Scientist: The target is the acetyltransferase that modifies the N-terminal alanine of ribosomal protein bS18. Its site spans helices, strands and loops, and the binder is a nanobody, numbered sequentially along its chain.

Target sequence: MKTISTLTEHDLTKAFELELICHAIPWSKQTFFSNQGDRYLNFKITIDNQIAGFCICQQVADEANLFNIAIHPDFRKQGLAKALLNHLIDTLITIKSPCPISTLWLEVRQSNTPAIALYHAIGFNQITVRKNYYPTTDGKQEDAIIMAYTLAL

Starting nanobody: EVQLLESGGGEVQPGGSLRLSCAASGFTFGDYAMSWYRQAPGKQREWVSTISGEGNTVYAESVKGRFTISRDNAKNTLYLQMSSLRAEDTAVYYCAKRELAGPRGGDAPLGYDYWGQGTLVTVKP

Predicted structure:
Amino acid sequence: MKTISTLTEHDLTKAFELELICHAIPWSKQTFFSNQGDRYLNFKITIDNQIAGFCICQQVADEANLFNIAIHPDFRKQGLAKALLNHLIDTLITIKSPCPISTLWLEVRQSNTPAIALYHAIGFNQITVRKNYYPTTDGKQEDAIIMAYTLAL
Amino acid sequence: EVQLLESGGGEVQPGGSLRLSCAASGFTFGDYAMSWYRQAPGKQREWVSTISGEGNTVYAESVKGRFTISRDNAKNTLYLQMSSLRAEDTAVYYCAKRELAGPRGGDAPLGYDYWGQGTLVTVKP
């Protein structure tokens, strides 16, 4: 049974293990543990009571930024990232303090075609391209796609 | 170009040990988390273990206490020490590297990893 809920401090050791599994260059433990608390909208998705994914989102004024999203490799392609993002968006719509959120931003490398397709399907739109923003493994660079989801006024 | 070459597989009796190696080239090895995966006959490839560039390790529950992941950044080599081997550990074992994710945000889940050709481990009955 999959369940979405707030990522709390009791989850952080297990969520950090997932950070290590999912990302080529993971956040340090200190960075991961510090991106919590006030002004964060952090969620986990669990399968049979095990953390299968998480997202880290920070609110700044009327904007929100998706800083991190991860899905355990064994649970990919089961709609978990979509479920997490929809939950995040539904939560952002309800926020009134300090002010309503107007925009959810994210950045994604141009070559990450599956993620870009997912974000379009959810309702994100491409806003701009930042040339040569991401380094690649072979010492070259790759463009970033900056996408936004516009929340209702 | 990224190349990952696994070795050290073979046949072993239950309870035995093997050490797998993965020679890496084409990238700055020490900067990247490295992983082992395995695929048993007729099954999906599954994650086994990961080690970060800083040396933090994570293991699948099925192998905790029996397998040890390590790396030698000076030799660009990833290792998996397997002990107390069981029949269910029979699989082709793959060394894996994720494509570099840039700044955080929506750049995960990534659809691409780099894989070696694999090395077969057979635990005989």

Colleague: All structures and binding effects here are computed, not measured. The binder's framework and CDR2 rest on target Leu20, Ile21 and Pro73, CDR1 meets target Ala24, and CDR3 reaches target Arg109 and Tyr119.

Scientist: Tell me what Gly102Val + Asp107Tyr, in CDR3, does to affinity.

Colleague: It leaves predicted affinity about unchanged, so the parent sequence stays. Val102 gains packing on target His23. Tyr107 trades aspartate's salt bridge with target Arg109 for a largely hydrophobic patch including target Ile69, Ile71 and Leu118, while some framework contacts disappear. Gains and losses may cancel.

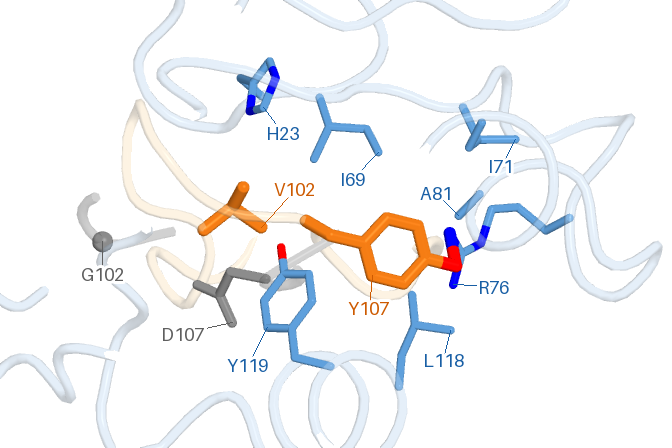
Gly102Val + Asp107Tyr near target His23, Ile69 and Tyr119, with old side chains gray (overlaid on the new pose), new ones orange and target residues blue. Each close-up shows one of several predicted models, with close polar atoms joined by dashes; only those that persist from model to model count as bonds in the text.

Scientist: Evaluate the effect of Arg104Gly + Pro109Glu, also in CDR3.

Colleague: Predicted affinity increases greatly, and this becomes the parent sequence. Both old residues only grazed the target. Gly104 now makes a backbone hydrogen bond with target Phe67, and Glu109 hydrogen-bonds to the backbone of target Gly79, Leu80 and Ala81. A carboxylate suits such a helix start, though neither mutation is tested alone.

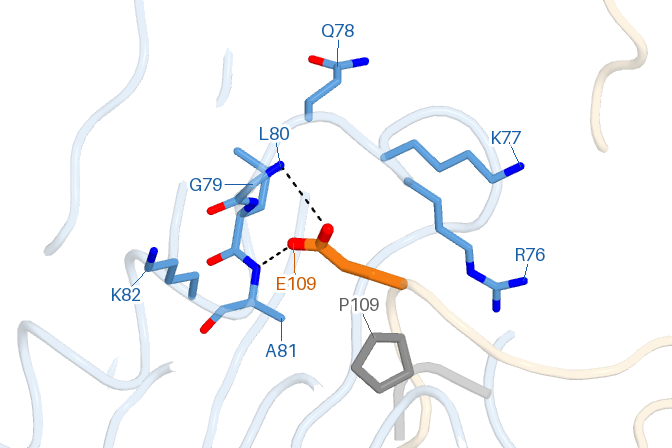
Pro109Glu near target Gly79, Leu80 and Ala81, with the old binder overlaid on the new pose.

Scientist: Is the effect of Val58Ala positive, negative, or null?

Colleague: Negative, by prediction. In CDR2, valine lies against target Glu17, Leu20 and Ile21. Alanine loses Leu20, probably because it is too short to cover that helix face.

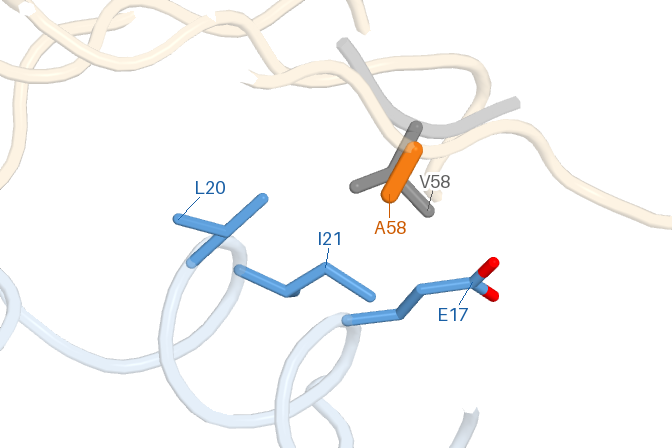
Val58Ala beside target Glu17, Leu20 and Ile21.

Scientist: What does Leu100Pro do to affinity?

Colleague: It is predicted to lower it. This CDR3 residue keeps its backbone hydrogen bond to target Arg109 but exchanges target Ile25 and Thr136 for Ala24. Binder Asp113 also loses a salt bridge with target Arg76. Proline may constrain the loop unfavorably.

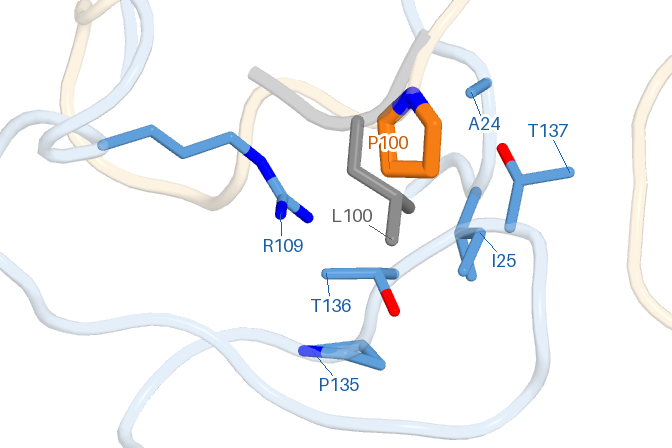
Leu100Pro among target Ala24, Ile25, Arg109 and Thr136.

Scientist: Evaluate Glu99Ala + Gly106Val in CDR3.

Colleague: Computed affinity decreases. Ala99 cannot keep glutamate's hydrogen bond to target Thr137, and Val106, like glycine, only brushes the target. Framework contacts with target His72, Pro73 and Asp74 also go. The two mutations' shares cannot be separated.

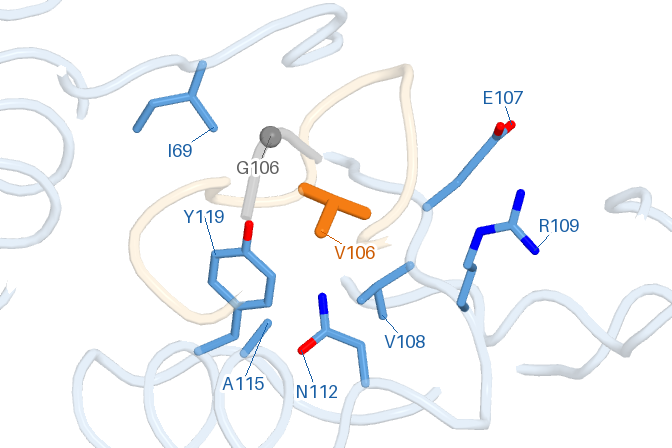
Gly106Val near target Ile69, Asn112 and Tyr119.

Scientist: Is Ala33Met + Ala101His positive, negative, or null?

Colleague: Strongly negative in the prediction, with no reliable pose to interpret. In the parent sequence, CDR1's Ala33 pairs backbones with target Ala24 and touches Pro26, while CDR3's Ala101 skims target Arg109. Either larger side chain might crowd the interface.

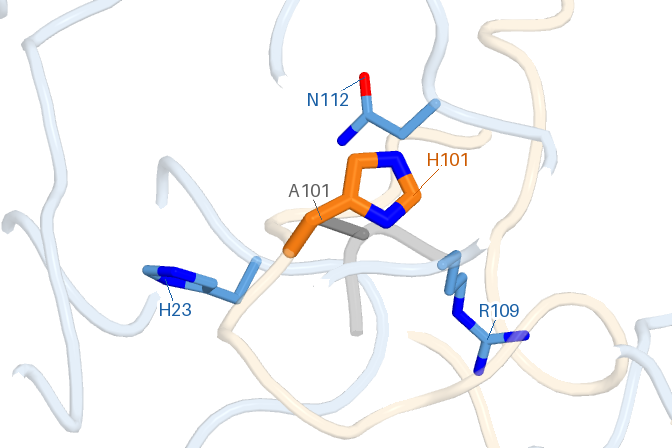
Ala101His overlaid on the earlier pose, near target His23, Arg109 and Asn112.

Scientist: Tell me what Arg98Lys does.

Colleague: It leaves modelled affinity about the same and is not kept. This CDR3 lysine loses arginine's hydrogen bond to the backbone of target Cys22 but still lies against Cys22 and Ala24, suggesting that bond contributes little.

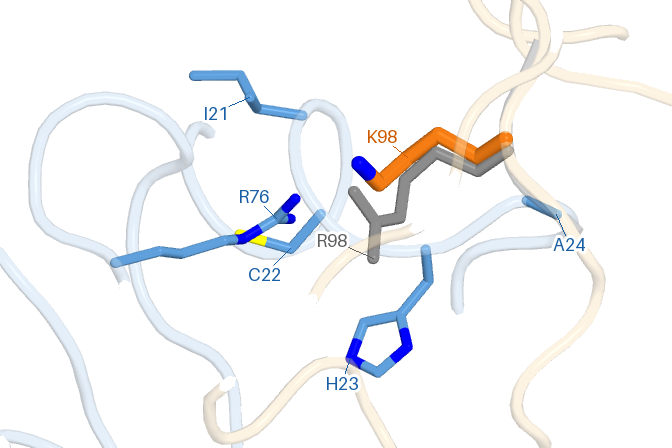
Arg98Lys beside target Cys22, Ala24 and Arg76.

Scientist: Evaluate the effect of Ala101Asp + Gly106Val.

Colleague: Predicted affinity increases, making this design the parent sequence. Both positions previously made only glancing contact. Asp101 hydrogen-bonds to target His23 and, through its backbone, Arg109. Val106 settles against target Ile69, with a backbone hydrogen bond to Tyr119. Since valine made little contact alongside Glu99Ala, its fit seems to depend on the surrounding loop.

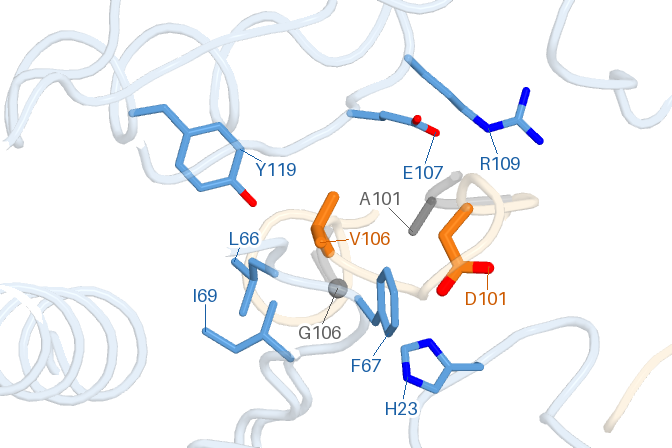
Ala101Asp + Gly106Val with target His23, Ile69, Arg109 and Tyr119.

Scientist: Is the effect of Lys97Leu positive, negative, or null?

Colleague: Negative, as computed. At the base of CDR3, both residues hardly reach target Thr137, so direct contacts explain little. Binder Asp101 loses its bond to target His23, which may reflect a shifted loop.

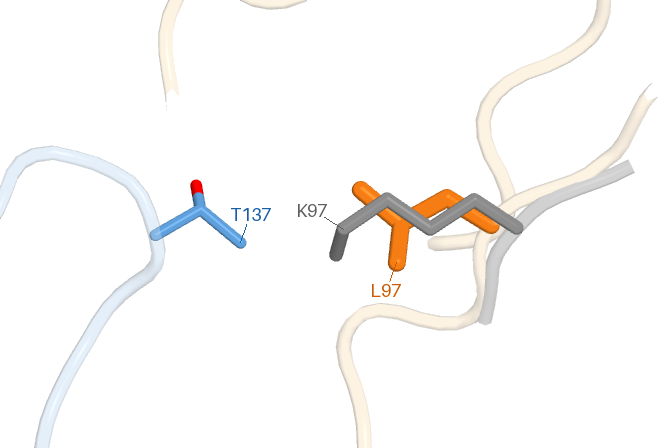
Lys97Leu near target Thr137.

Scientist: What does Thr50Phe + Ser52Met, in CDR2, do to affinity?

Colleague: It lowers predicted affinity sharply, and no dependable pose emerges. Thr50 had rested on target Ile21, with Ser52 just reaching target Leu20. There may be too little room against that helix for the added bulk.

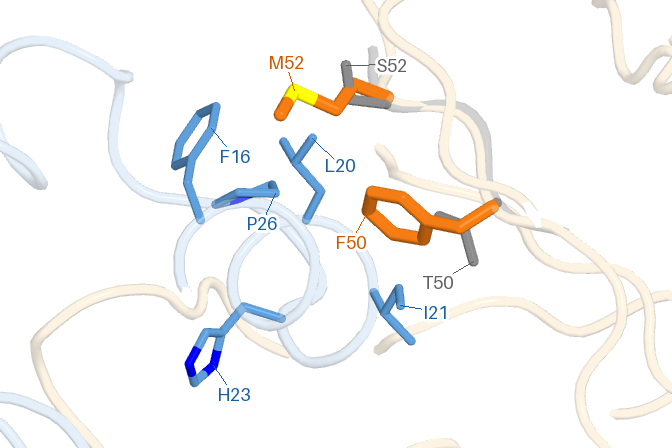
Thr50Phe + Ser52Met overlaid on the earlier pose, near target Leu20, Ile21 and Pro26.

Scientist: Evaluate Glu109Lys + Tyr114Phe.

Colleague: Expected affinity decreases. In this parent sequence's model, Glu109 only grazes target Lys77; lysine instead grazes target Arg76, and framework contacts around target Pro73 are lost. CDR3 position 114 has no consistent contact either way. A positive charge may suit this basic loop poorly, but that mutation is not isolated.

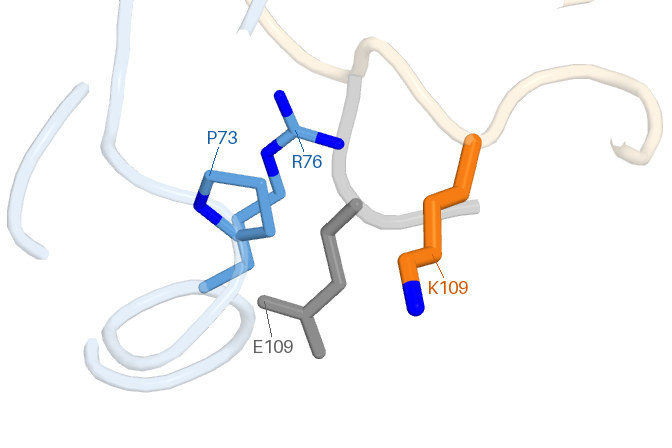
Glu109Lys near target Pro73 and Arg76, with the old binder overlaid on the new pose.

Scientist: Is Ser52Met alone positive, negative, or null?

Colleague: Strongly negative by prediction, again without a trustworthy pose. Replacing the small serine beside target Leu20 with methionine is therefore enough for a large loss, perhaps through crowding. The effect of Thr50Phe remains unknown.

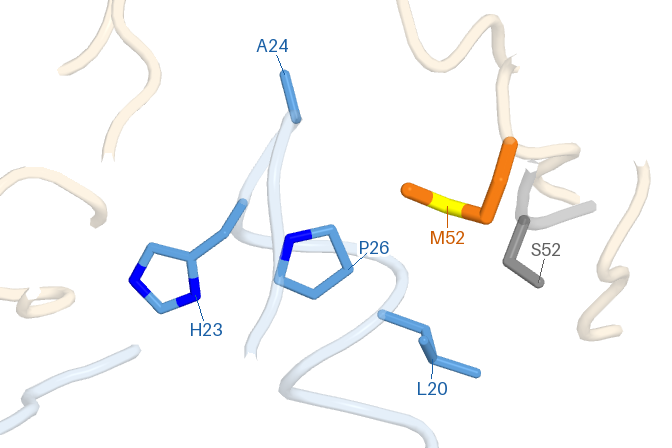
Ser52Met near target Leu20, His23 and Pro26.

Scientist: Tell me what Val58Ile does to affinity.

Colleague: It lowers computed affinity greatly. Like alanine, isoleucine keeps target Glu17 and Ile21 but loses Leu20. That suggests a close fit for valine, although the contacts do not explain so large a drop.

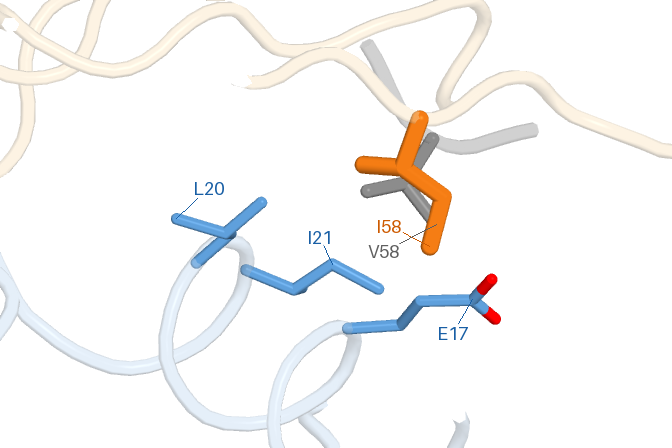
Val58Ile beside target Glu17, Leu20 and Ile21.

Scientist: Evaluate the effect of Asp107Gln.

Colleague: Predicted affinity decreases. Asp107 has no persistent target contact in this parent sequence, and glutamine merely skims target Arg76. The contacts leave this result unexplained.

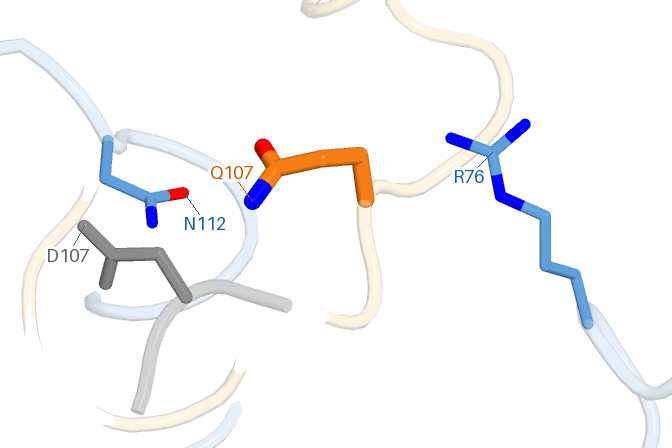
Asp107Gln near target Arg76 and Asn112, with the old binder overlaid on the new pose.

Scientist: Is Asp101Gly + Val106Ile positive, negative, or null?

Colleague: Negative, as modelled. Gly101 keeps the backbone bond to target Arg109 but loses His23. Ile106 contacts target Leu66, Ile69 and Tyr119, yet lacks valine's backbone bond to Tyr119. The broader packing apparently does not compensate.

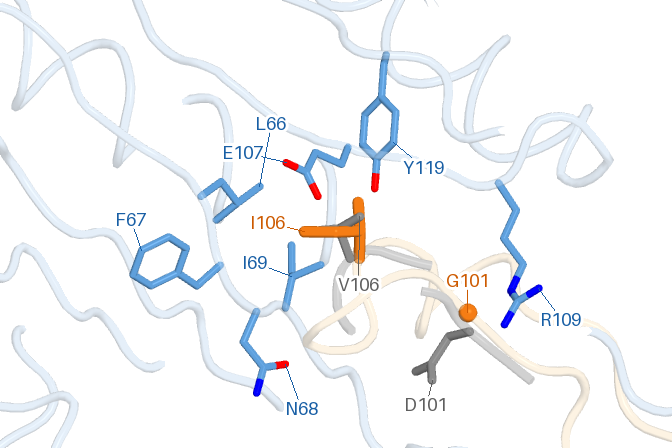
Asp101Gly + Val106Ile with target Leu66, Ile69, Arg109 and Tyr119.

Scientist: What does Ser52Thr do to affinity?

Colleague: It raises predicted affinity and joins the parent sequence. Threonine sits against target Leu20, which serine scarcely reached, although binder Asn56 gives up its own contact there. One extra methyl group plausibly fills a space too small for methionine.

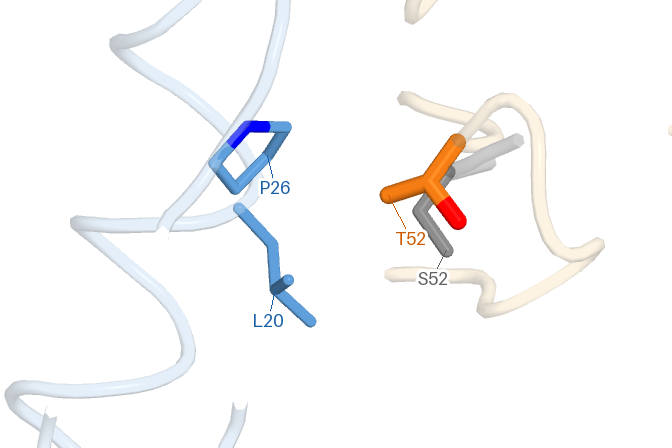
Ser52Thr beside target Leu20 and Pro26.

Scientist: Evaluate Asp101Gly + Val106Ile on this parent sequence.

Colleague: Predicted affinity decreases steeply. Position 101 retains its backbone bond to target Arg109. Val106 had nestled against target Leu66, Ile69 and Val108 and hydrogen-bonded to Tyr119, whereas isoleucine makes only faint contact. Extra bulk, glycine's flexibility or both may unseat the loop.

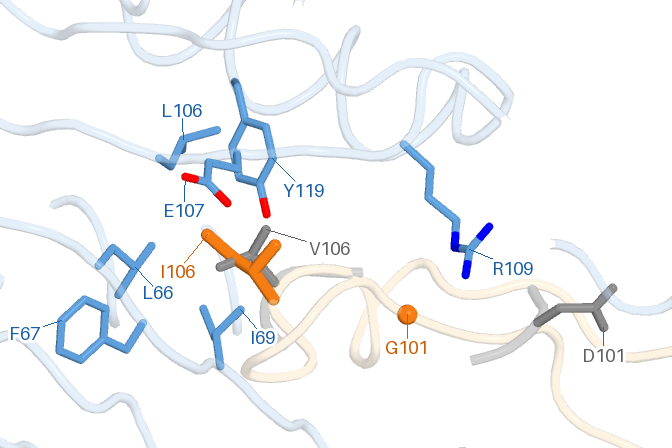
Asp101Gly + Val106Ile among target Leu66, Ile69, Arg109 and Tyr119.

Scientist: Which design ranks best overall?

Colleague: The one carrying Ser52Thr + Ala101Asp + Arg104Gly + Gly106Val + Pro109Glu. It is predicted to bind far better than the start, with a confidently modelled interface.

Its sequence: EVQLLESGGGEVQPGGSLRLSCAASGFTFGDYAMSWYRQAPGKQREWVSTITGEGNTVYAESVKGRFTISRDNAKNTLYLQMSSLRAEDTAVYYCAKRELDGPGGVDAELGYDYWGQGTLVTVKP

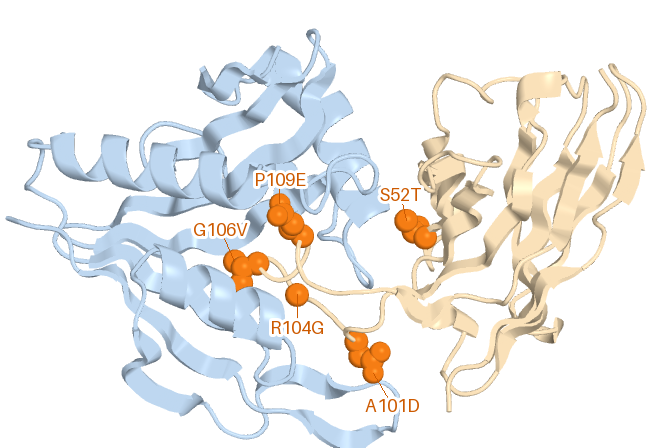
The final complex, target pale blue and binder pale orange, with side chains that differ from the start as orange spheres.

Scientist: What does this target want from a binder?

Colleague: The predictions favor compact, branched side chains against target Leu20 and Ile21: threonine at binder position 52 and valine at 58. Alongside them, binder Trp47 and Tyr37 cover target Pro73, and binder Ala33 pairs backbones with target Ala24.

In CDR3, they favor Leu100 and Asp101 beside target Arg109, Val106 against hydrophobic target Leu66, Ile69 and Val108, and Asp107, which hydrogen-bonds to target Asn112 in the final model. Gly104 accompanies Glu109, whose carboxylate reaches the backbone of target Ala81. The CDR3 gains came in pairs, so individual credit is uncertain. Position 98 accepts arginine or lysine.

They disfavor methionine at binder position 52, alanine or isoleucine at 58, leucine at 97, proline at 100 and glutamine at 107. Paired mutations that remove the acidic residue at 99, 101 or 109 are also expected to weaken binding.